The target is a polyketide cyclase from Eubacteriales.

Target sequence: MKKFEAQVSLMTGKSDKEIWDIWTDIANWTKWDDSTKVEIDGAFQVGSTIRCHTEGDDEPRCMTIVSVKENEEFTDQTVLPFGKITTSHIIKSFEGNIQVTHKIVAEMNDDMAAMFGTEIFPHIQSGIFEALNRLINL

Starting nanobody, numbered sequentially along the chain: QVQLVESGGGLVQAGGSLRLSCAASGSTRIPKIFGWYRQAPGKQRDFLAVILNSESTAYADSVKGRFTISRDNAKNTAYLQMNSLKVEDTAVYYCAASLRLDGASLYWGQGTQVTVSS

Predicted structure:
């Protein structure tokens, strides 16, 4: 297995609860994420599936929530052929300032790793900064 | 909904060649990814080859140099050219496709049997 990682951390004047409320308001992800529509099957909890629709893809990306810590973090996973993507969303406090981190880790079978790293992963990570920047400025 | 239909399977002697086809239908858009897999009796389904809509490819080590994946987007079809076939290549061959560039949410064909005799 080969790993591909990207992350962005930005400071914000928003509180941890404000960030949490933005993350859990699934239908309004389109205000900061590049998705055209986002849905969730059930409550915002471990085991629920988030479906993200984007203009460039004909079907949604299905992400399963695998960890939730209210006002602190949530993590989702997307199953891929011979691999997976794990997306972490993390809030940390530093003396009353809030740091928000979005992190992507893709694990890929060795046979596909070179093609994935060249042709696919750049597109997966390319919008991560702009999306987080929009989020903290809502 | 994408439907995939494989064809071109059959019986071939070791050292021979076969060309498999996978026709995609049921979508107005061409798949972003086609892949070929195989499954021998009692074994897991193994990855063989993948081709993106950019025509970039990747292969499993076990078939690199002998198998070639290609696609014809006008016909919405993928191909697997299999050369220098060996008895151990005997399996059911499956086409897979995704409408997503990341390869998630694969559609599968029904499979076509390839039998390589010594």
């Amino acid at each position: 297995m080969k790993k591909f990682e990207a992350q962005v951390s930005l400071m914000t004047g928003k509180s941890d609860k404000e960030i949490w409320d933005i993350w859990t308001d699934i239908a309004n992800w389109t205000k900061w994420d590049d998705s055209t529509k986002v849905e969730i099957d059930g409550a915002f909890q471990v085991g629920s599936t988030i479906r993200c629709h984007t203009e460039g893809d004909d079907e949604p990306r299905c992400m399963t929530i695998v960890s939730v810590k209210e006002n602190e973090e949530f993590t989702d996973q997307t199953v891929l052929p011979f691999g997976k993507i794990t997306t972490s969303h993390i809030i940390k406090s530093f003396e009353g300032n809030i740091q928000v981190t979005h992190k992507i880790v893709a694990e890929m079978n060795d046979d596909m790793a070179a093609m994935f790293g060249t042709e696919i992963f750049p597109h997966i990570q390319s919008g991560i900064f702009e999306a987080l920047n929009r989020l903290i400025n809502l | 909904q994408v439907q995939l239909v494989e064809s071109g399977g059959g019986l071939v002697q070791a050292g021979g060649s076969l060309r498999l086809s996978c026709a995609a239908s049921g979508s107005t858009r061409i798949p972003k990814i086609f892949g070929w897999y195989r499954q021998a009796p009692g074994k897991q389904r193994d990855f063989l080859a993948v081709i993106l809509n950019s025509e970039s490819t990747a292969y499993a080590d076990s078939v690199k140099g002998r198998f070639t994946i290609s696609r014809d987007n006008a016909k919405n079809t993928a191909y697997l050219q299999m050369n220098s076939l060996k008895v151990e290549d005997t399996a059911v061959y499956y086409c897979a496709a995704s409408l997503r560039l990341d390869g998630a949410s694969l559609y599968w064909g029904q499979g076509t049997q390839v039998t390589v005799s010594s």

All structures and outcomes here are computed predictions, and none has been checked by experiment.

## Mutant 1: L99R + R100K + D102I

In the binder's CDR3, L99 lay against target D58 and E59, and D102 against target L80. R100 ran along target E59 to R61, making a salt bridge with D57 and a hydrogen bond to the E59 backbone. Predicted affinity was lower, so the starting design remained the current lead. K100 kept only the D57 interaction, R99 touched only D58, and I102 moved to target I120 and I124. The grip on the acidic loop probably loosened.

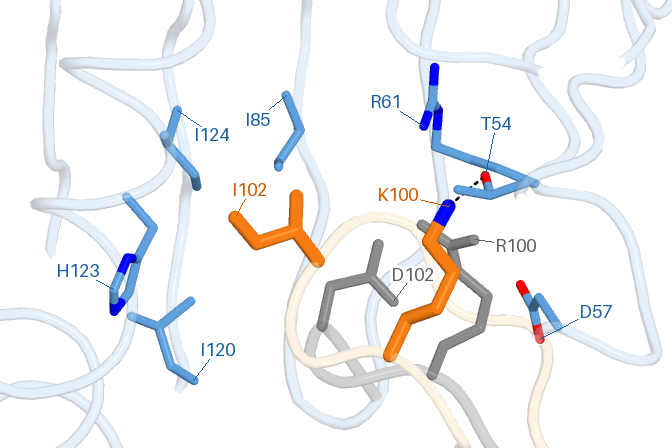
R100K and D102I near target D57, R61, I120 and I124, with old side chains gray, new ones orange and target residues blue. Dashes in these pictures mark polar contacts in a single prediction; the text follows the consensus of the predictions, so the two can differ.

## Mutant 2: D102G + A104T + L106R

Binder D102 rested on target L80, A104 grazed target T78 to P81, and L106 covered target P81. The combination was predicted to diminish binding sharply, and no reliable pose emerged. Arginine may suit that nonpolar patch poorly, but the three effects could not be separated.

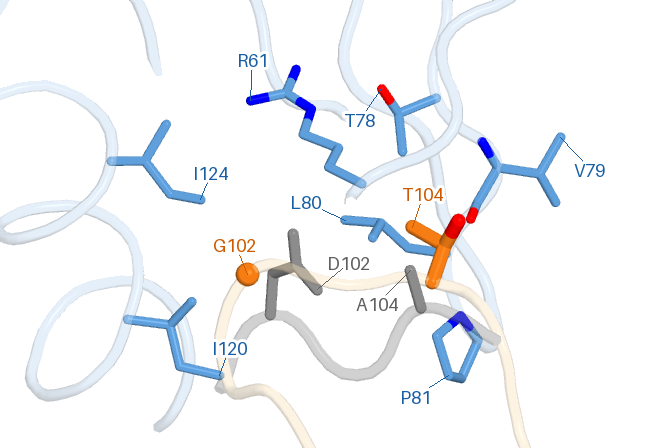
A104T and D102G, laid onto the current lead's pose, near target R61, L80 and P81.

## Mutant 3: S54V + R100W + D102V

Binder S54, in CDR2, only brushed target E119, while R100 held target D57 and E59, and D102 met target L80. Predicted affinity fell steeply, and the model could not place the binder with confidence. Tryptophan cannot replace arginine's salt bridge, which may have contributed.

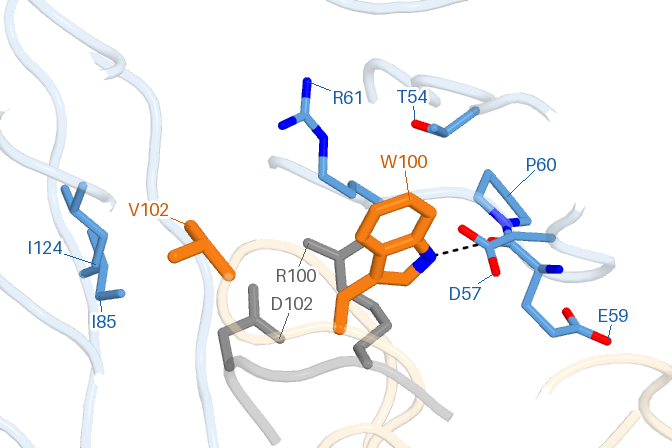
R100W and D102V near target D57, E59 and R61.

## Mutant 4: L106Y

Binder L106 sat on target P81. Tyrosine left predicted binding essentially unchanged and was not kept. Its ring reached target F82 as well, but binder F47 lost that residue, and binder L101 lost its backbone hydrogen bond to target D57. Gains and losses seemingly cancelled.

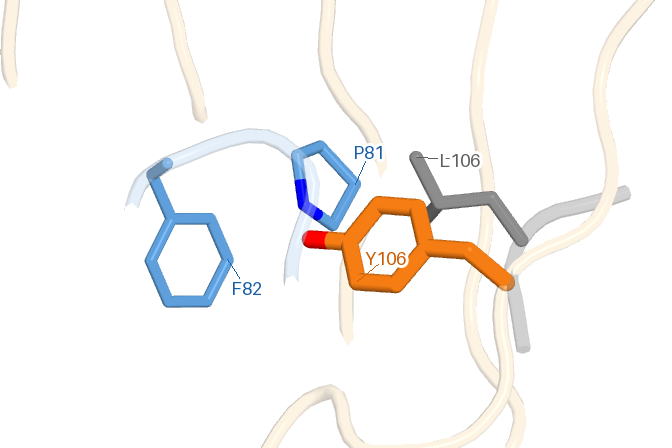
L106Y beside target P81 and F82.

## Mutant 5: R29L + R100K + A104I

Binder R29, in CDR1, formed a salt bridge with target D58, and R100 another with target D57; A104 skimmed the target around L80. Much weaker binding was predicted, with no dependable pose. Altering both arginines that faced the acidic loop was a plausible cause.

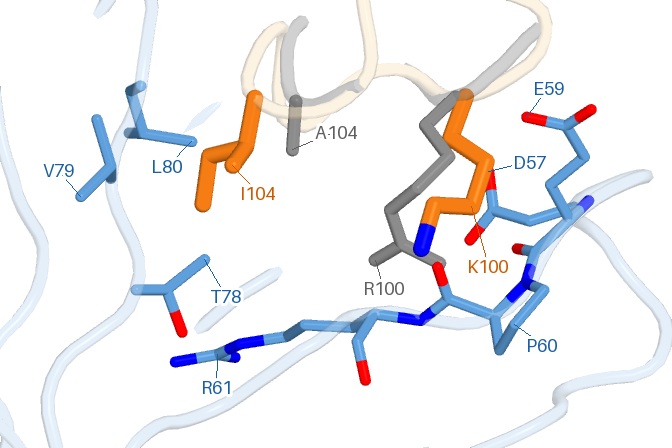
R100K and A104I, laid onto the current lead's pose, near target D57, E59 and L80.

## Mutant 6: D102S

Binder D102 touched only target L80. This single mutation was predicted to diminish binding greatly, and left the pose uncertain. One modest contact does not explain that; perhaps the aspartate helped shape CDR3. Its replacement might also have contributed to the results of mutants 1 to 3.

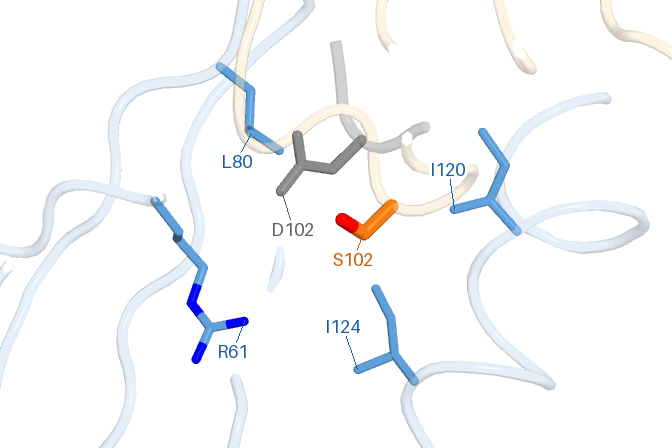
D102S near target R61, L80, I120 and I124.

## Mutant 7: I33M

Binder I33, in CDR1, had no consistent contact with the target. Methionine was predicted to boost binding, and this mutant became the current lead. M33 reached target F82, probably because its longer, flexible side chain could settle against the aromatic ring.

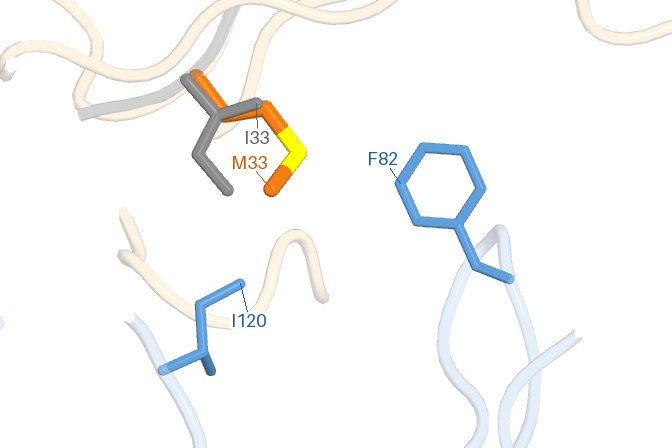
I33M near target F82 and I120.

## Mutant 8: I30K + S54R + D102H

Binder I30 and S54 lay at the margins of target D58 and E119, respectively, and D102 lay on target L80. Predicted affinity was far lower, and no convincing pose was found. Given mutant 6, losing the aspartate could have been enough.

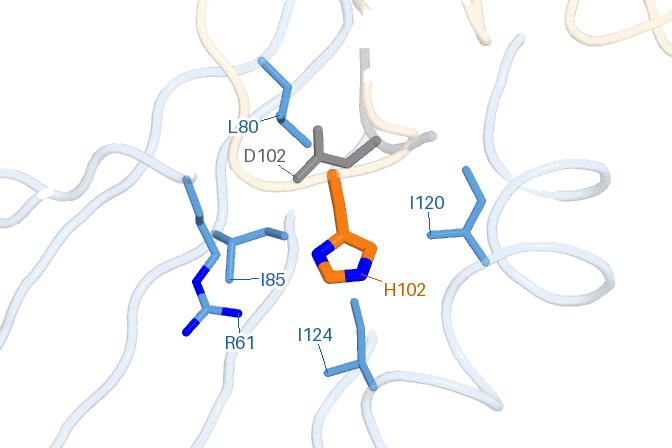
D102H near target R61, L80, I120 and I124.

## Mutant 9: R29L + S54R + S56R

Binder R29 paired with target D58. In CDR2, S54 was just within reach of target E119, and S56 leaned on target M115 and E119. Together the mutations lowered predicted affinity. R56 gained a salt bridge to E119 but left M115, R54 found no steady partner, and binder L101 lost target H123. L29 could not pair with D58, though binder K32 took over. Exposed salt bridges may have repaid little of the lost packing.

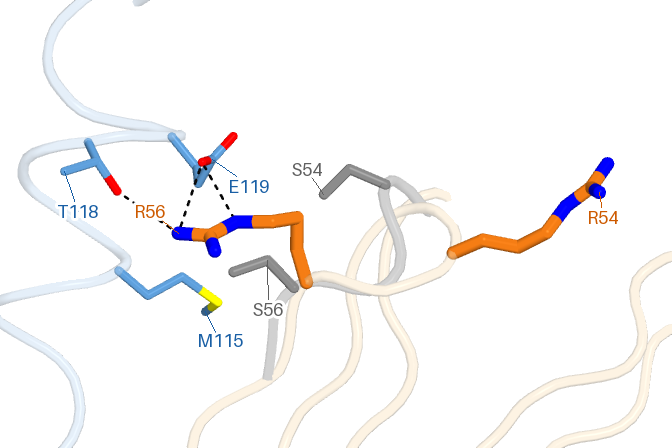
S56R and S54R near target M115, T118 and E119.

## Mutant 10: R29Q + F34M + S105K

Binder R29 still bridged to target D58, F34 made no regular target contact, and S105 in CDR3 grazed target E59 and P60. Predicted affinity rose, and all three mutations passed into the current lead. Q29 hydrogen-bonded to the D58 backbone, K105 formed a salt bridge with E59, and binder K32 formed one with target D57. M34 remained off the interface. Positive charge may have been better distributed along the acidic loop, though no mutation was tested alone.

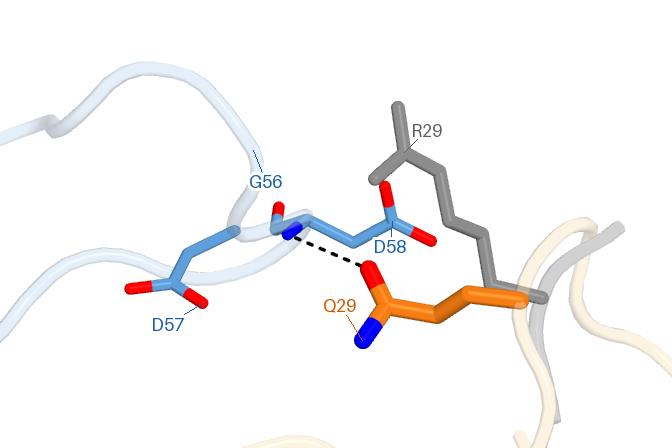
R29Q beside target G56, D57 and D58.

## Mutant 11: G103N + A104L + L106M

In CDR3, binder G103 and A104 made only glancing contact around target L80 and P81, while L106 rested on P81. The set was predicted to boost binding and became the current lead. The pose shifted: N103 hydrogen-bonded to target T54 and R61, L104 nestled among target L80, F82, I120 and I124, and M106 covered P81 and F82. Binder S56 gained a hydrogen bond to target E119, while Q29 and K32 lost their hold on the acidic loop. Filling a hydrophobic hollow and adding polar bonds beside it probably outweighed those losses.

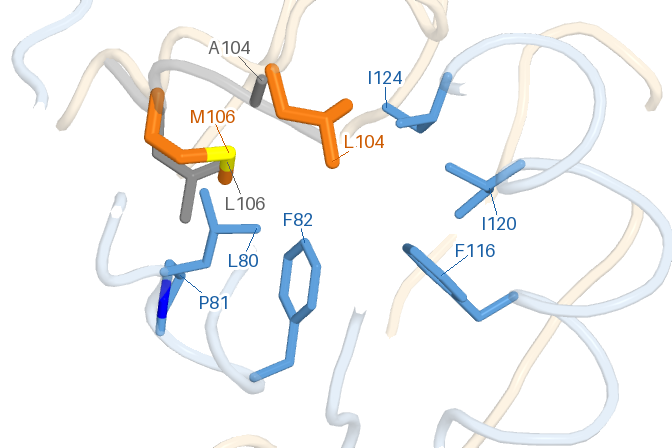
A104L and L106M near target L80, P81, F82, I120 and I124, with the previous binder laid onto the new pose.

## Mutant 12: M33N + N103D + K105V

Binder M33 touched target F82, N103 bonded to target T54 and R61, and K105 paired with target E59. A large drop in affinity was predicted. N33 and V105 had no stable contacts, and D103 traded its hydrogen bonds for a salt bridge to R61. That bridge apparently could not offset the losses at F82 and the acidic loop.

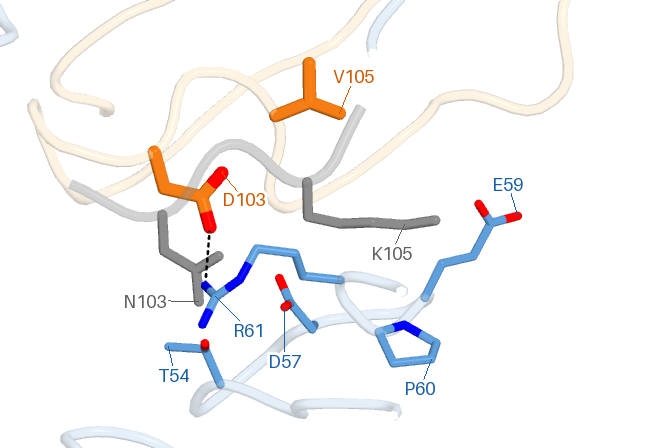
K105V and N103D near target T54, E59 and R61.

## Mutant 13: S54A + D102V + M106L

Binder S54 brushed target E119, D102 now lay against target H123, and M106 spanned target P81 and F82. Predicted affinity was much lower. V102 kept H123, but L106 lost F82 and A54 touched nothing steadily. Binder N103 also lost its bond to target T54, and L104 its contact with target I124, suggesting that CDR3 sat less snugly.

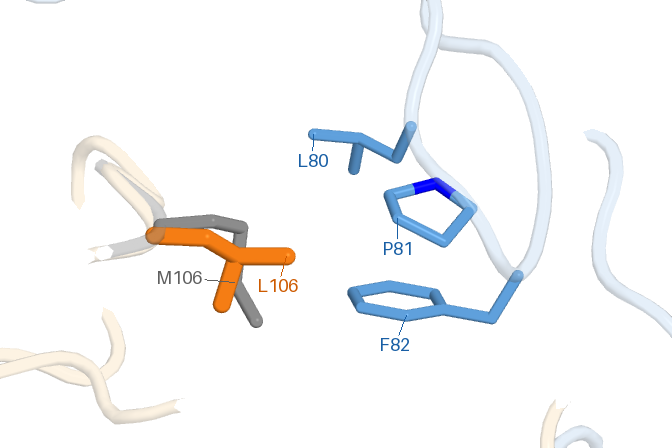
M106L near target L80, P81 and F82.

## Mutant 14: Y107W

Binder Y107, at the end of CDR3, hydrogen-bonded to target D57 and D58 and lay against D57 and E59. Tryptophan was predicted to diminish binding severely. It kept the packing but none of the hydrogen bonds, and binder D102 ended up near the like charge of target D34. The tyrosine hydroxyl probably anchored the acidic loop in a way the bulkier indole could not.

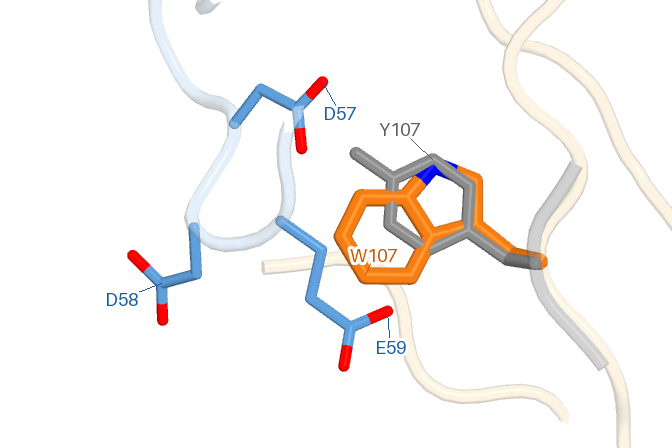
Y107W beside target D57, D58 and E59.

## Mutant 15: Q29F + L52M + L99S

Binder Q29 no longer had a steady partner, L52 in CDR2 sat on target helix residues M115, E119 and I120, and L99 touched target D57. Predicted binding weakened greatly. M52 kept the same neighbors, S99 hydrogen-bonded to D57, and F29 only grazed the loop. These contacts explain little, although binder N103 and L104 again lost target T54 and I124.

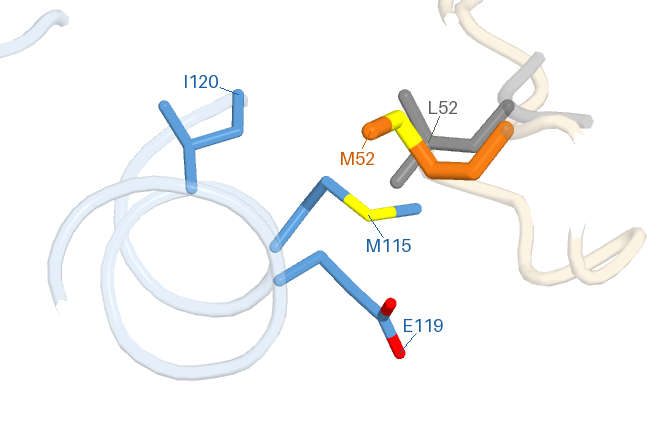
L52M against target M115, E119 and I120.

## Mutant 16: L52R

Binder L52 covered target M115, E119 and I120. With arginine, predicted affinity was far lower and the pose was unresolved. Despite the nearby glutamate, this site probably favors a compact nonpolar side chain over a long, charged one.

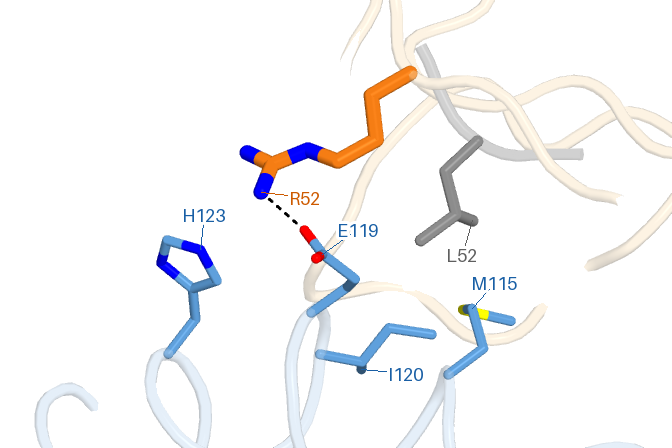
L52R near target M115, E119, I120 and H123.

## Mutant 17: V50L + S56T + L101G

Binder V50 rested on target M112 and M115, S56 bonded to target E119, and L101 lay on target H123. These mutations were predicted to diminish binding drastically, and no trustworthy pose remained. Crowding at the helix or a more flexible CDR3 could have been responsible.

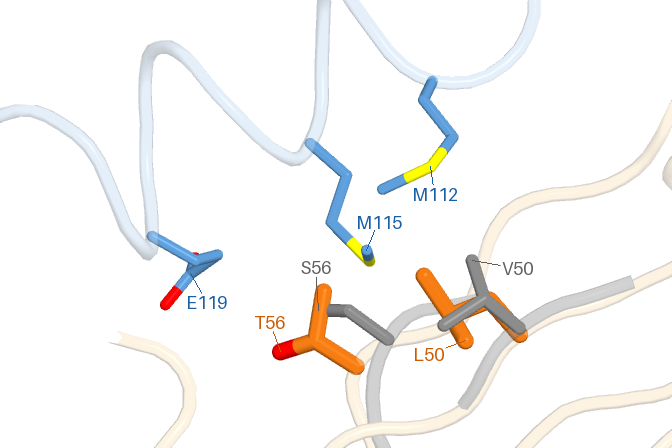
V50L and S56T near target M112, M115 and E119.

## Mutant 18: S54L + T57E + L101I

In CDR2, binder S54 and T57 skirted target E119 and M115, respectively, while L101 met target H123. Predicted affinity dropped substantially. L54 and E57 added no firm contact, and I101 moved to target I120. Binder D102, N103 and L104 each lost an interaction, so the β-branched isoleucine may have distorted CDR3.

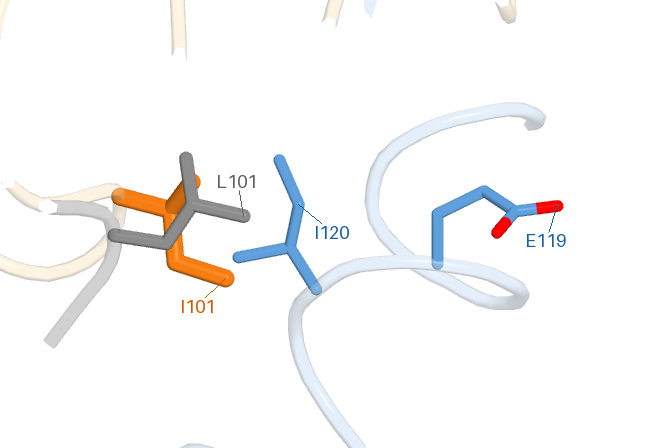
L101I near target E119 and I120, with the previous binder laid onto the new pose.

## What the target wants

The best design was mutant 11, carrying R29Q + I33M + F34M + G103N + A104L + S105K + L106M. Its interface was modelled with confidence, and its predicted affinity was far higher than the starting nanobody's.

Final sequence: QVQLVESGGGLVQAGGSLRLSCAASGSTQIPKMMGWYRQAPGKQRDFLAVILNSESTAYADSVKGRFTISRDNAKNTAYLQMNSLKVEDTAVYYCAASLRLDNLKMYWGQGTQVTVSS

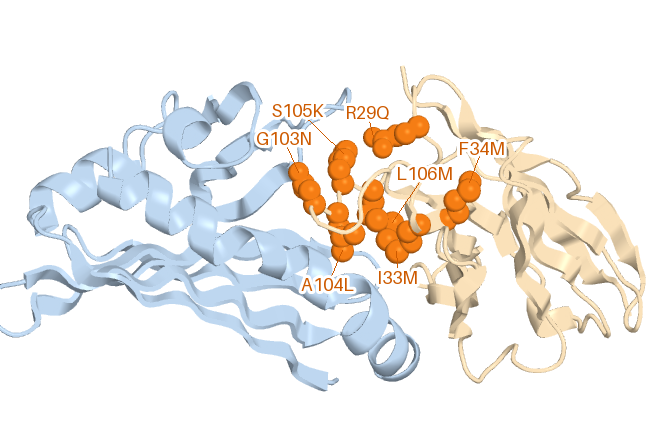
The final complex, with the target pale blue, the binder pale orange and side chains that differ from the start as orange spheres.

The predictions favor nonpolar side chains over target L80, P81, F82, I120 and I124, supplied by binder M33, L104 and M106; only M33's benefit was isolated. The target helix from M112 to E119 suits compact hydrophobes at binder V50 and L52, with S56 bonding to E119. The target's acidic loop and its flanks call for well-placed hydrogen-bond donors and positive charge: binder Y107 at D57 and D58, K105 at E59, R100 at the E55 backbone, and N103 at T54 and R61.

The predictions argue against arginine at binder position 52, tryptophan at 107, and replacing D102, which went with lower predicted affinity every time. Changes to R100 and L101 also fared poorly, though only in combinations. A new salt bridge was not enough where packing or hydrogen bonds were lost with it.